User: A helical glutamate in Selenoprotein M from Neoptera lies against both chains of an antibody Fv. Here are the sequences.

Target: MAFKNVIFITLLCTYVAAFTNEDIVSARIESCRGCSLNRLPEVKKFIVEDVPAYDRVEVKYISGAPPELILLGTADNELERLPLSQLNREQCNELLQSKGFPKKNKKSEF

Starting design: VH: EVKLHQSGAELVNPGASVKISCKAPGYIFTSRKMEWVKQRPGHGLEWIGEIKPSSGETNYNEKFKDKATFTADTSSNTAYMQLSSLTSDDSAVYYCAKNEYIYWGQGTTVTVSS VL: DIELTQSPSSMYASLGERVTITCKASQDIDDLLNWFQQKPGKSPKTLIYHANILKDGVPSRFSGSGSGQDYSLIISSLEFEDMGIYYCLQADKSPYTFGGGTKLELK

Predicted complex (target, then binder):
Amino acid sequence: MAFKNVIFITLLCTYVAAFTNEDIVSARIESCRGCSLNRLPEVKKFIVEDVPAYDRVEVKYISGAPPELILLGTADNELERLPLSQLNREQCNELLQSKGFPKKNKKSEF
Amino acid sequence: EVKLHQSGAELVNPGASVKISCKAPGYIFTSRKMEWVKQRPGHGLEWIGEIKPSSGETNYNEKFKDKATFTADTSSNTAYMQLSSLTSDDSAVYYCAKNEYIYWGQGTTVTVSS
Amino acid sequence: DIELTQSPSSMYASLGERVTITCKASQDIDDLLNWFQQKPGKSPKTLIYHANILKDGVPSRFSGSGSGQDYSLIISSLEFEDMGIYYCLQADKSPYTFGGGTKLELK
Repeated sequence: MAFKNVIFITLLCTYVAAFTNEDIVSARIESCRGCSLNRLPEVKKFIVEDVPAYDRVEVKYISGAPPELILLGTADNELERLPLSQLNREQCNELLQSKGFPKKNKKSEF
Repeated sequence: EVKLHQSGAELVNPGASVKISCKAPGYIFTSRKMEWVKQRPGHGLEWIGEIKPSSGETNYNEKFKDKATFTADTSSNTAYMQLSSLTSDDSAVYYCAKNEYIYWGQGTTVTVSS
Repeated sequence: DIELTQSPSSMYASLGERVTITCKASQDIDDLLNWFQQKPGKSPKTLIYHANILKDGVPSRFSGSGSGQDYSLIISSLEFEDMGIYYCLQADKSPYTFGGGTKLELK
């Protein structure tokens, strides 16, 4: 009876929150450049036409890679890896902004 | 529409050098490579090379490696191409392009006097 | 170097006509082909990137198709402002290379 309660408590202690948005310093978008991304025109438009408007976000093209958003900490360590394949262009932008990356207004750069 | 702004036309003597500038809006300057392209009547368009402004890393077309030198200044959001030892074959319109060629500069005409 | 062969080198077309311009690469370029338009005395204007993605702000009468080595630019219904020279560009393998251009003139 008592040893079941100890095992249950031990198993529940394995989950701890890893980070908050304040820990996110930069981001990387990983993706293939060619054919597989062409079946995802909304994600392609996000990567090519929208991502340049975000500070601290880089694009890395990797052959065969699905499109993913990688959140990076102060030591350039990977905090989280988020798939983009199921998102439309608006959802990709909303996701990136929700992680603390504001989209720059073109007016503010002049 | 995003615009890249290039420096003005140049009329130069053979053997001289010129430095062409290309300014991008700051929000796009460091995120992608800056590409350089040469256009002459009868010779079409030629890729000169590219620079990644964030790192200064360059990649030159072998044809232009002894002709062109790229630099970038992130504080002014401006990339530069220097053309050295100019000859009449260097008379052309030169373009910068960015974000996988979806944005182009207005072009800079270089005329090398004969 | 990857050679891009455009066809035709020039053509005449009427307003409202469907226009097709082709670009053949000497090897597979993984759909990394751009189409741009250039008017006399003007800078290039990109229409299509990565074979078939219409750039924001470009009229929907423009489309791109193809894969591997064979690519096409299509204007579904020609407008007066579509006159100019059209180029393809591959950005798959260094050195990046351009097609020879297709001059499109009003009939």

What surrounds that glutamate?

Expert: It is Glu49, part of a helical stretch with Lys44, Lys45, Val48 and Pro52. A loop carrying Arg33 and a strand running through Tyr61 lie nearby. Binder residues always carry VH or VL here, while unprefixed ones are the target's, and numbering is sequential along each chain. All structures and binding effects come from evaluating computer models of the interface, not from measurement.

User: What does VH I102V + VL A91G do?

Expert: VH Ile102, in CDR-H3, rests against Val48 and Glu49, and the backbone of VL Ala91 hydrogen-bonds to Arg33. The modelled interface deteriorates, so the starting design remains the current lead. Glycine keeps the backbone bond, but valine only grazes Val48. Lost packing is a plausible cause, though a more flexible CDR-L3 could also contribute.

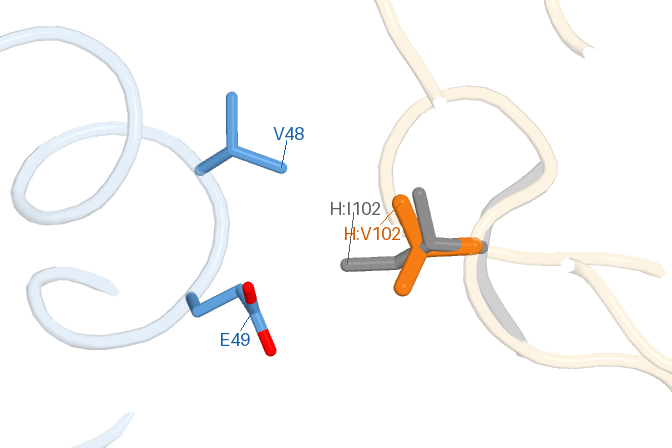
VH I102V beside Val48 and Glu49, with the old side chain gray, the new one orange and target residues blue. Only one of the repeated predictions is pictured each time, with dashes for its possible hydrogen bonds; the text goes by what most predictions agree on, which may be fewer bonds.

User: How about VH Y27Q + VL Y49M + VL D56H?

Expert: VH Tyr27 lies against Ala53, Lys104, Lys106 and Glu109. VL Tyr49, a framework residue, covers Lys44 and Val48 and hydrogen-bonds to Glu49, while VL Asp56 forms salt bridges with Lys45 and Arg89. This design underperforms badly in silico, with no reliable placement on the target. Removing both aromatic rings and the charge may strip away too much support.

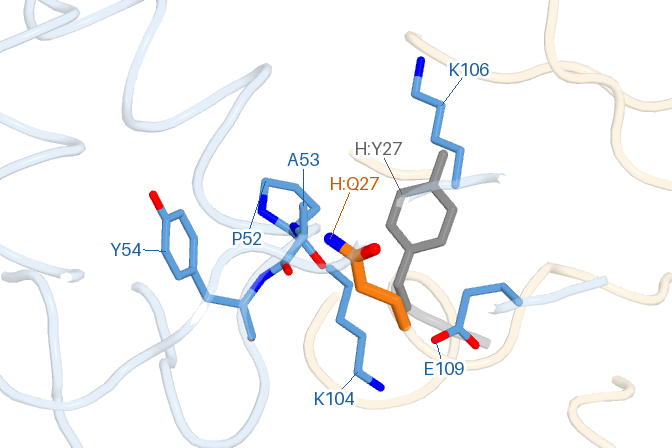
VH Y27Q, overlaid on the earlier pose, near Pro52, Ala53, Lys104 and Lys106.

User: And VH R32V + VL D31P + VL Y49Q?

Expert: VH Arg32 hydrogen-bonds to the Ile47 backbone and touches Pro52 and Val59. VL Asp31 bonds to Asn38, and VL Tyr49 to Glu49. The modelled interface deteriorates sharply, and the binding geometry becomes uncertain. Valine and proline cannot make side-chain hydrogen bonds, and glutamine lacks tyrosine's flat surface, so any of them might be responsible.

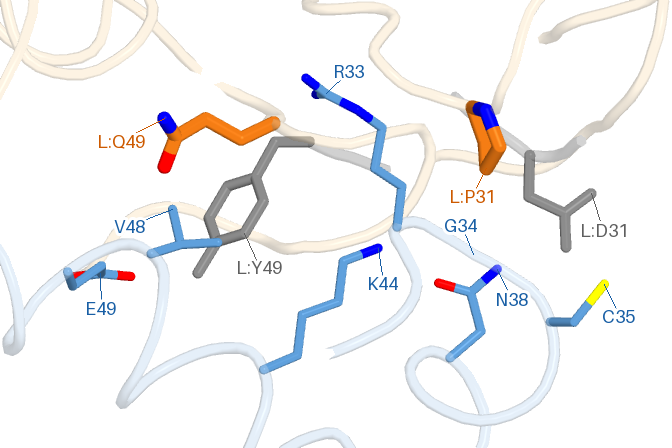
VL Y49Q + VL D31P with Asn38, Lys44, Val48 and Glu49.

User: What happens with VH I28N + VL D31E?

Expert: VH Ile28, in CDR-H1, leans on Pro52, and VL Asp31, in CDR-L1, has its bond to Asn38. The pair outperforms the starting design in silico and becomes the current lead. Both new side chains only brush those same partners, and the backbone bond from VH Tyr27 to Glu109 disappears, so the contacts do not explain the gain.

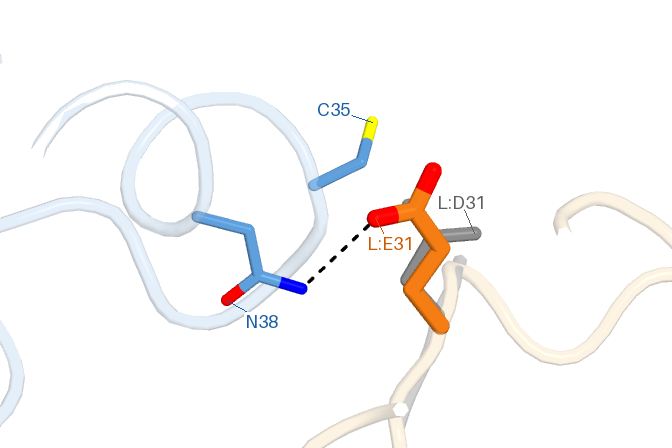
VL D31E next to Cys35 and Asn38.

User: What about VH K52R?

Expert: VH Lys52, in CDR-H2, has no lasting contact with the target. The modelled interface is essentially unchanged in quality, and the substitution is not kept. Arginine does form a salt bridge with Glu58 and a hydrogen bond to the Val59 backbone, while VH Ser31 and VH Ser54 also bond to that strand. The cost of taking polar groups out of water may offset these bonds.

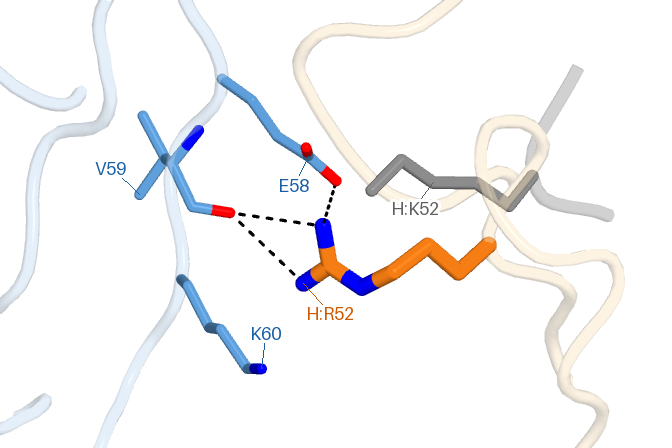
VH K52R alongside Glu58, Val59 and Lys60.

User: How does VH S54T + VL L32F + VL K55I fare?

Expert: VH Ser54 skims Glu58, VL Leu32 sits against Arg33, and VL Lys55 lightly touches Lys45 and Glu49. In silico it underperforms the current lead by a wide margin, without settling into a trustworthy pose. Phenylalanine might crowd the Arg33 loop, but its effect cannot be separated from the others.

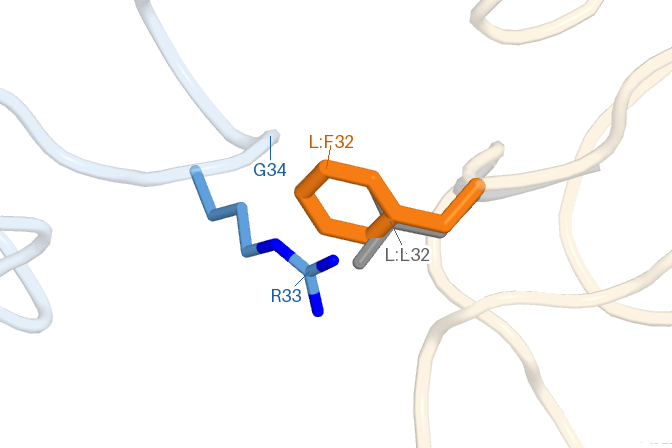
VL L32F by Arg33 and Gly34.

User: What comes of VH Y27T + VL L54F?

Expert: VH Tyr27 spans Pro52, Ala53, Lys104, Lys106 and Glu109, whereas VL Leu54 bonds to Lys45 through its backbone. The modelled interface deteriorates greatly. Phenylalanine preserves that bond, but threonine hardly reaches Pro52 and Lys104. Loss of the broad aromatic surface is the likelier cause, although neither change appears alone.

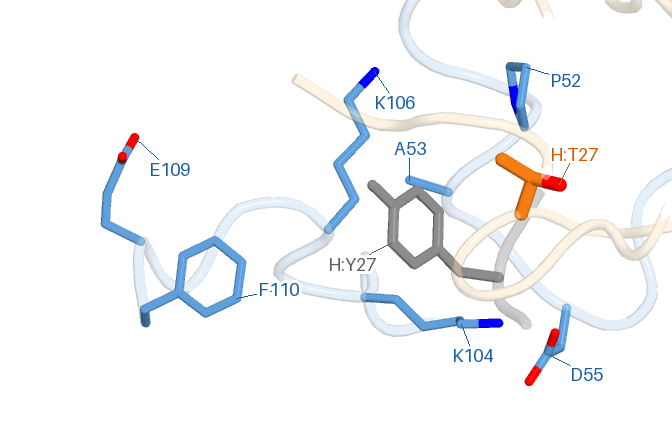
VH Y27T among Pro52, Ala53, Lys104, Lys106 and Glu109.

User: And VL I53R by itself?

Expert: VL Ile53, in CDR-L2, nestles against Pro41, Lys44 and Lys45. Arginine underperforms severely in silico, leaving no dependable model of the complex. A long, positive side chain probably meets both crowding and repulsion beside these lysines.

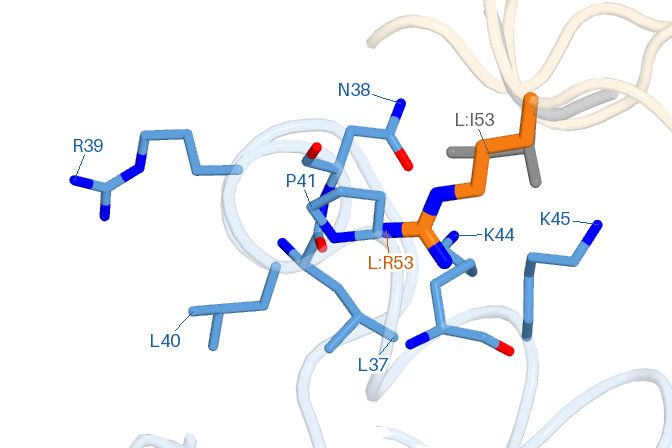
VL I53R, superimposed on the earlier pose, near Pro41, Lys44 and Lys45.

User: What does VH E100D change?

Expert: VH Glu100, in CDR-H3, makes a salt bridge with Arg33 and both hydrogen-bonds to and lies against Tyr61. With aspartate the modelled interface deteriorates. The hydrogen bond survives, but the salt bridge and packing go. The charge is identical, so being one methylene shorter appears to put Arg33 out of reach.

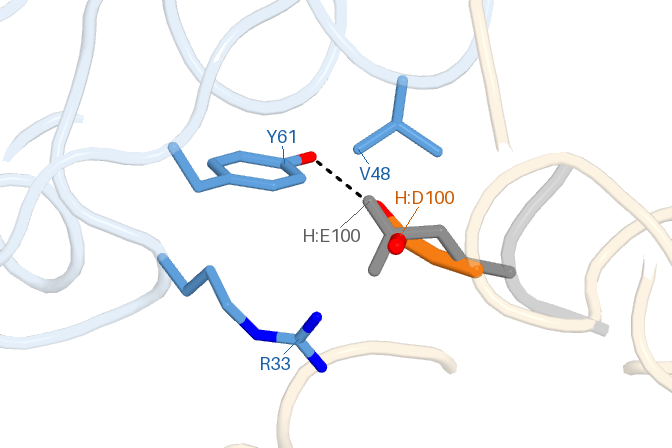
VH E100D with Arg33, Val48 and Tyr61.

User: What about VL D30A?

Expert: VL Asp30, in CDR-L1, touches Gly34 and hydrogen-bonds to the Cys35 backbone. This design underperforms the current lead in silico. Alanine keeps only faint contact with Gly34 and Asn38, and its methyl group cannot accept a hydrogen bond, which likely accounts for the drop.

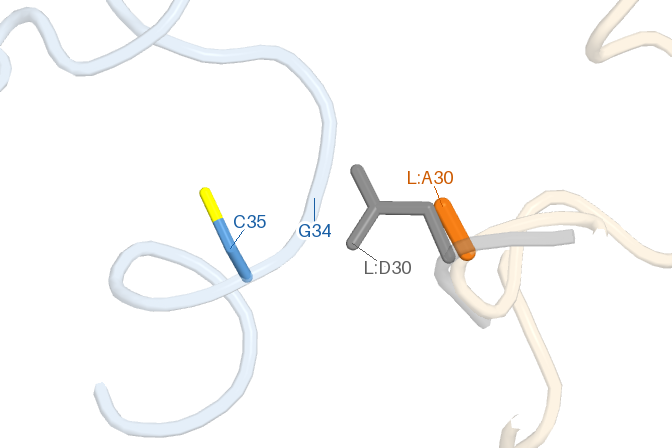
VL D30A beside Gly34 and Cys35.

User: How about VH Y103R + VL Y49Q + VL D56E?

Expert: VH Tyr103 grazes Glu49, VL Tyr49 contacts Val48 and bonds to Glu49, and VL Asp56 pairs with Lys45 and Arg89. The modelled interface deteriorates drastically, and no convincing pose emerges. Glutamate retains the negative charge, so altered reach or the loss of either tyrosine may be the problem.

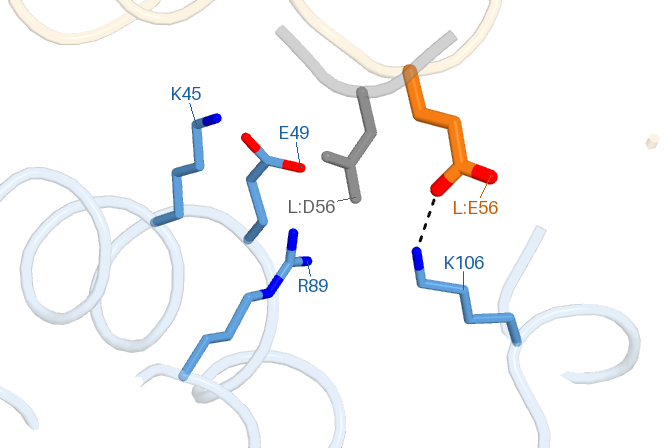
VL D56E near Lys45, Glu49, Arg89 and Lys106.

User: What happens with VH R32Q + VH K52R + VL N52D?

Expert: VH Arg32 bonds to the Ile47 backbone and touches Val59, while neither VH Lys52 nor VL Asn52 engages the target consistently. The modelled interface improves, and this becomes the current lead. Glutamine keeps only the Val59 contact. VH Arg52 again binds Glu58 and the Val59 backbone, joined on the strand by VH Ser31 and VH Ser54, and VL Asp52 has no stable partner. Since VH K52R alone is neutral, the gain presumably needs at least one of its companions.

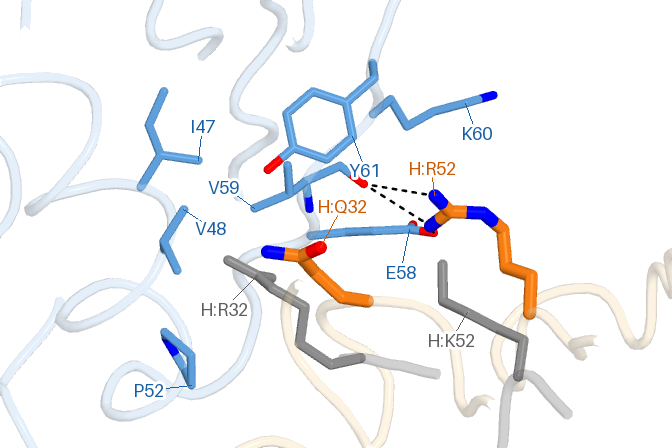
VH R32Q + VH K52R with Ile47, Glu58 and Val59.

User: And VL I53S?

Expert: VL Ile53 still rests on Pro41, Lys44 and Lys45. Serine outperforms it in silico and is carried into the current lead. Its hydroxyl hydrogen-bonds to Lys44. Elsewhere, VH Asn28 bonds to the Pro52 backbone and VL Asp30 adds a backbone bond with Cys35, though VL Asp30 loses its bonds to Asn38 and VH Glu100 its bond to Tyr61. A small, polar side chain seems to suit the lysines better than bulky isoleucine or positive arginine.

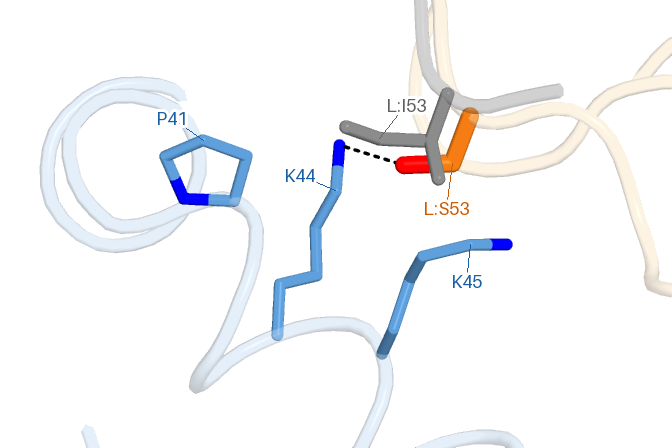
VL I53S beside Pro41, Lys44 and Lys45.

User: What does VL D30Q do?

Expert: VL Asp30 now touches Gly34 and holds the Cys35 backbone through both its side chain and main chain. Here the modelled interface deteriorates. Glutamine merely brushes Gly34 and Asn38, and neighbouring VL Glu31 loses its contacts with Cys35 and Asn38. Together with the alanine result, this suggests that the loop prefers a short, negatively charged hydrogen-bond acceptor.

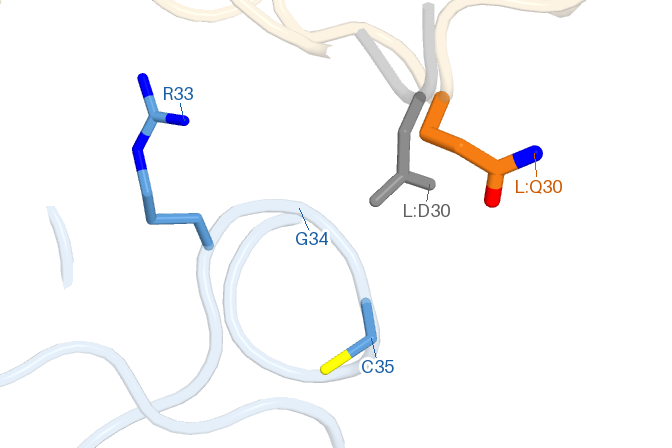
VL D30Q near Arg33, Gly34 and Cys35.

User: How does VL D52E + VL D56P fare?

Expert: In the current lead, VL Asp52 forms a salt bridge with Lys44. VL Asp56 bridges to Lys45 and Arg89 and bonds to Glu49 through its backbone, despite the like charges of Glu49 and Asp50 nearby. The design underperforms heavily in silico. Glutamate scarcely meets Lys44, and proline, lacking both a charge and a backbone NH, simply rests on Glu49. Losing the salt bridges probably outweighs any relief from repulsion.

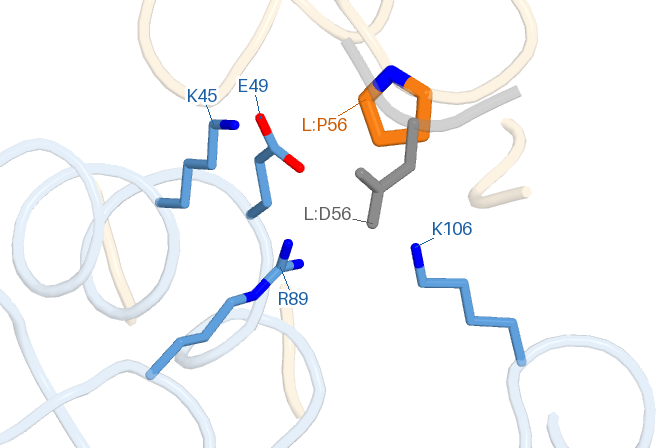
VL D56P with Lys45, Glu49, Arg89 and Lys106.

User: What about VL Y49R + VL L54Y + VL D56Q?

Expert: VL Tyr49 covers Lys44, Val48 and Glu49, the VL Leu54 backbone bonds to Lys45, and VL Asp56 holds Lys45 and Arg89. The modelled interface deteriorates markedly. The binder shifts, with arginine contacting Val48, the new tyrosine's backbone bonding to Glu49, and glutamine just reaching Lys106. Across the site, VH Tyr27 loses much of its packing. Adding positive charge and removing negative charge beside the lysines may drive the movement.

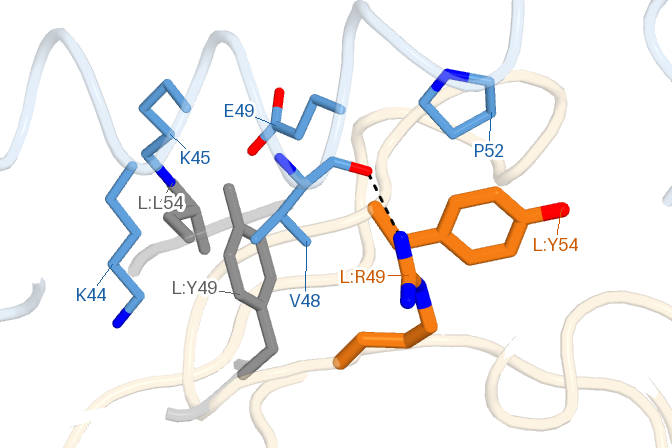
VL Y49R + VL L54Y around Lys44, Lys45, Val48 and Glu49.

User: Which design is best overall?

Expert: It is the one combining VH I28N + VH R32Q + VH K52R + VL D31E + VL N52D + VL I53S. It far outperforms the starting design in silico, with a confidently predicted interface, though whether it really binds is unknown.

Final design: VH: EVKLHQSGAELVNPGASVKISCKAPGYNFTSQKMEWVKQRPGHGLEWIGEIRPSSGETNYNEKFKDKATFTADTSSNTAYMQLSSLTSDDSAVYYCAKNEYIYWGQGTTVTVSS VL: DIELTQSPSSMYASLGERVTITCKASQDIDELLNWFQQKPGKSPKTLIYHADSLKDGVPSRFSGSGSGQDYSLIISSLEFEDMGIYYCLQADKSPYTFGGGTKLELK

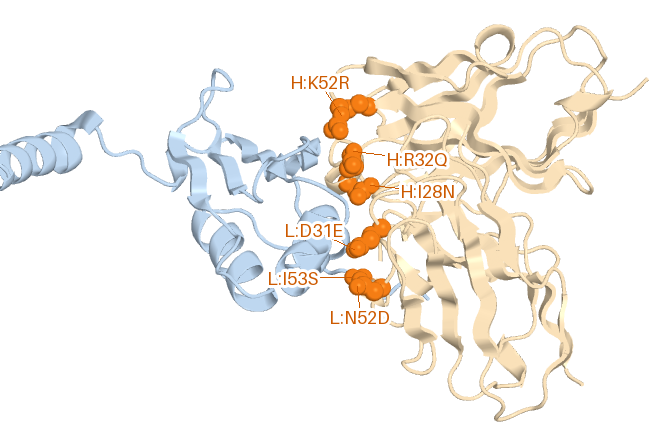
The whole final complex, with the target pale blue, the binder pale orange and side chains that differ from the start as orange spheres.

User: So what does this target want from a binder?

Expert: Around Lys44, Lys45 and Arg89, the predictions favor short acidic or polar side chains: VL Asp52, VL Ser53 and VL Asp56. The Arg33 loop suits VH Glu100, long enough for a salt bridge, and VL Asp30, which fits against the Cys35 backbone. Those two and VL Ser53 have the clearest support, from single substitutions.

The models also favor broad packing, with VL Tyr49 over Val48 and Glu49, VH Ile102 on Val48, and VH Tyr27 over Pro52 and Ala53. Evidence for these, as for VL Asp52 and VL Asp56, comes only from combined changes. VH Arg52 complements Glu58 but brings no predicted gain alone.

For predicted binding, avoid arginine at VL position 53, shortening VH Glu100 or replacing VL Asp30, and be wary of giving up VH Tyr27, VL Tyr49 or VL Asp56.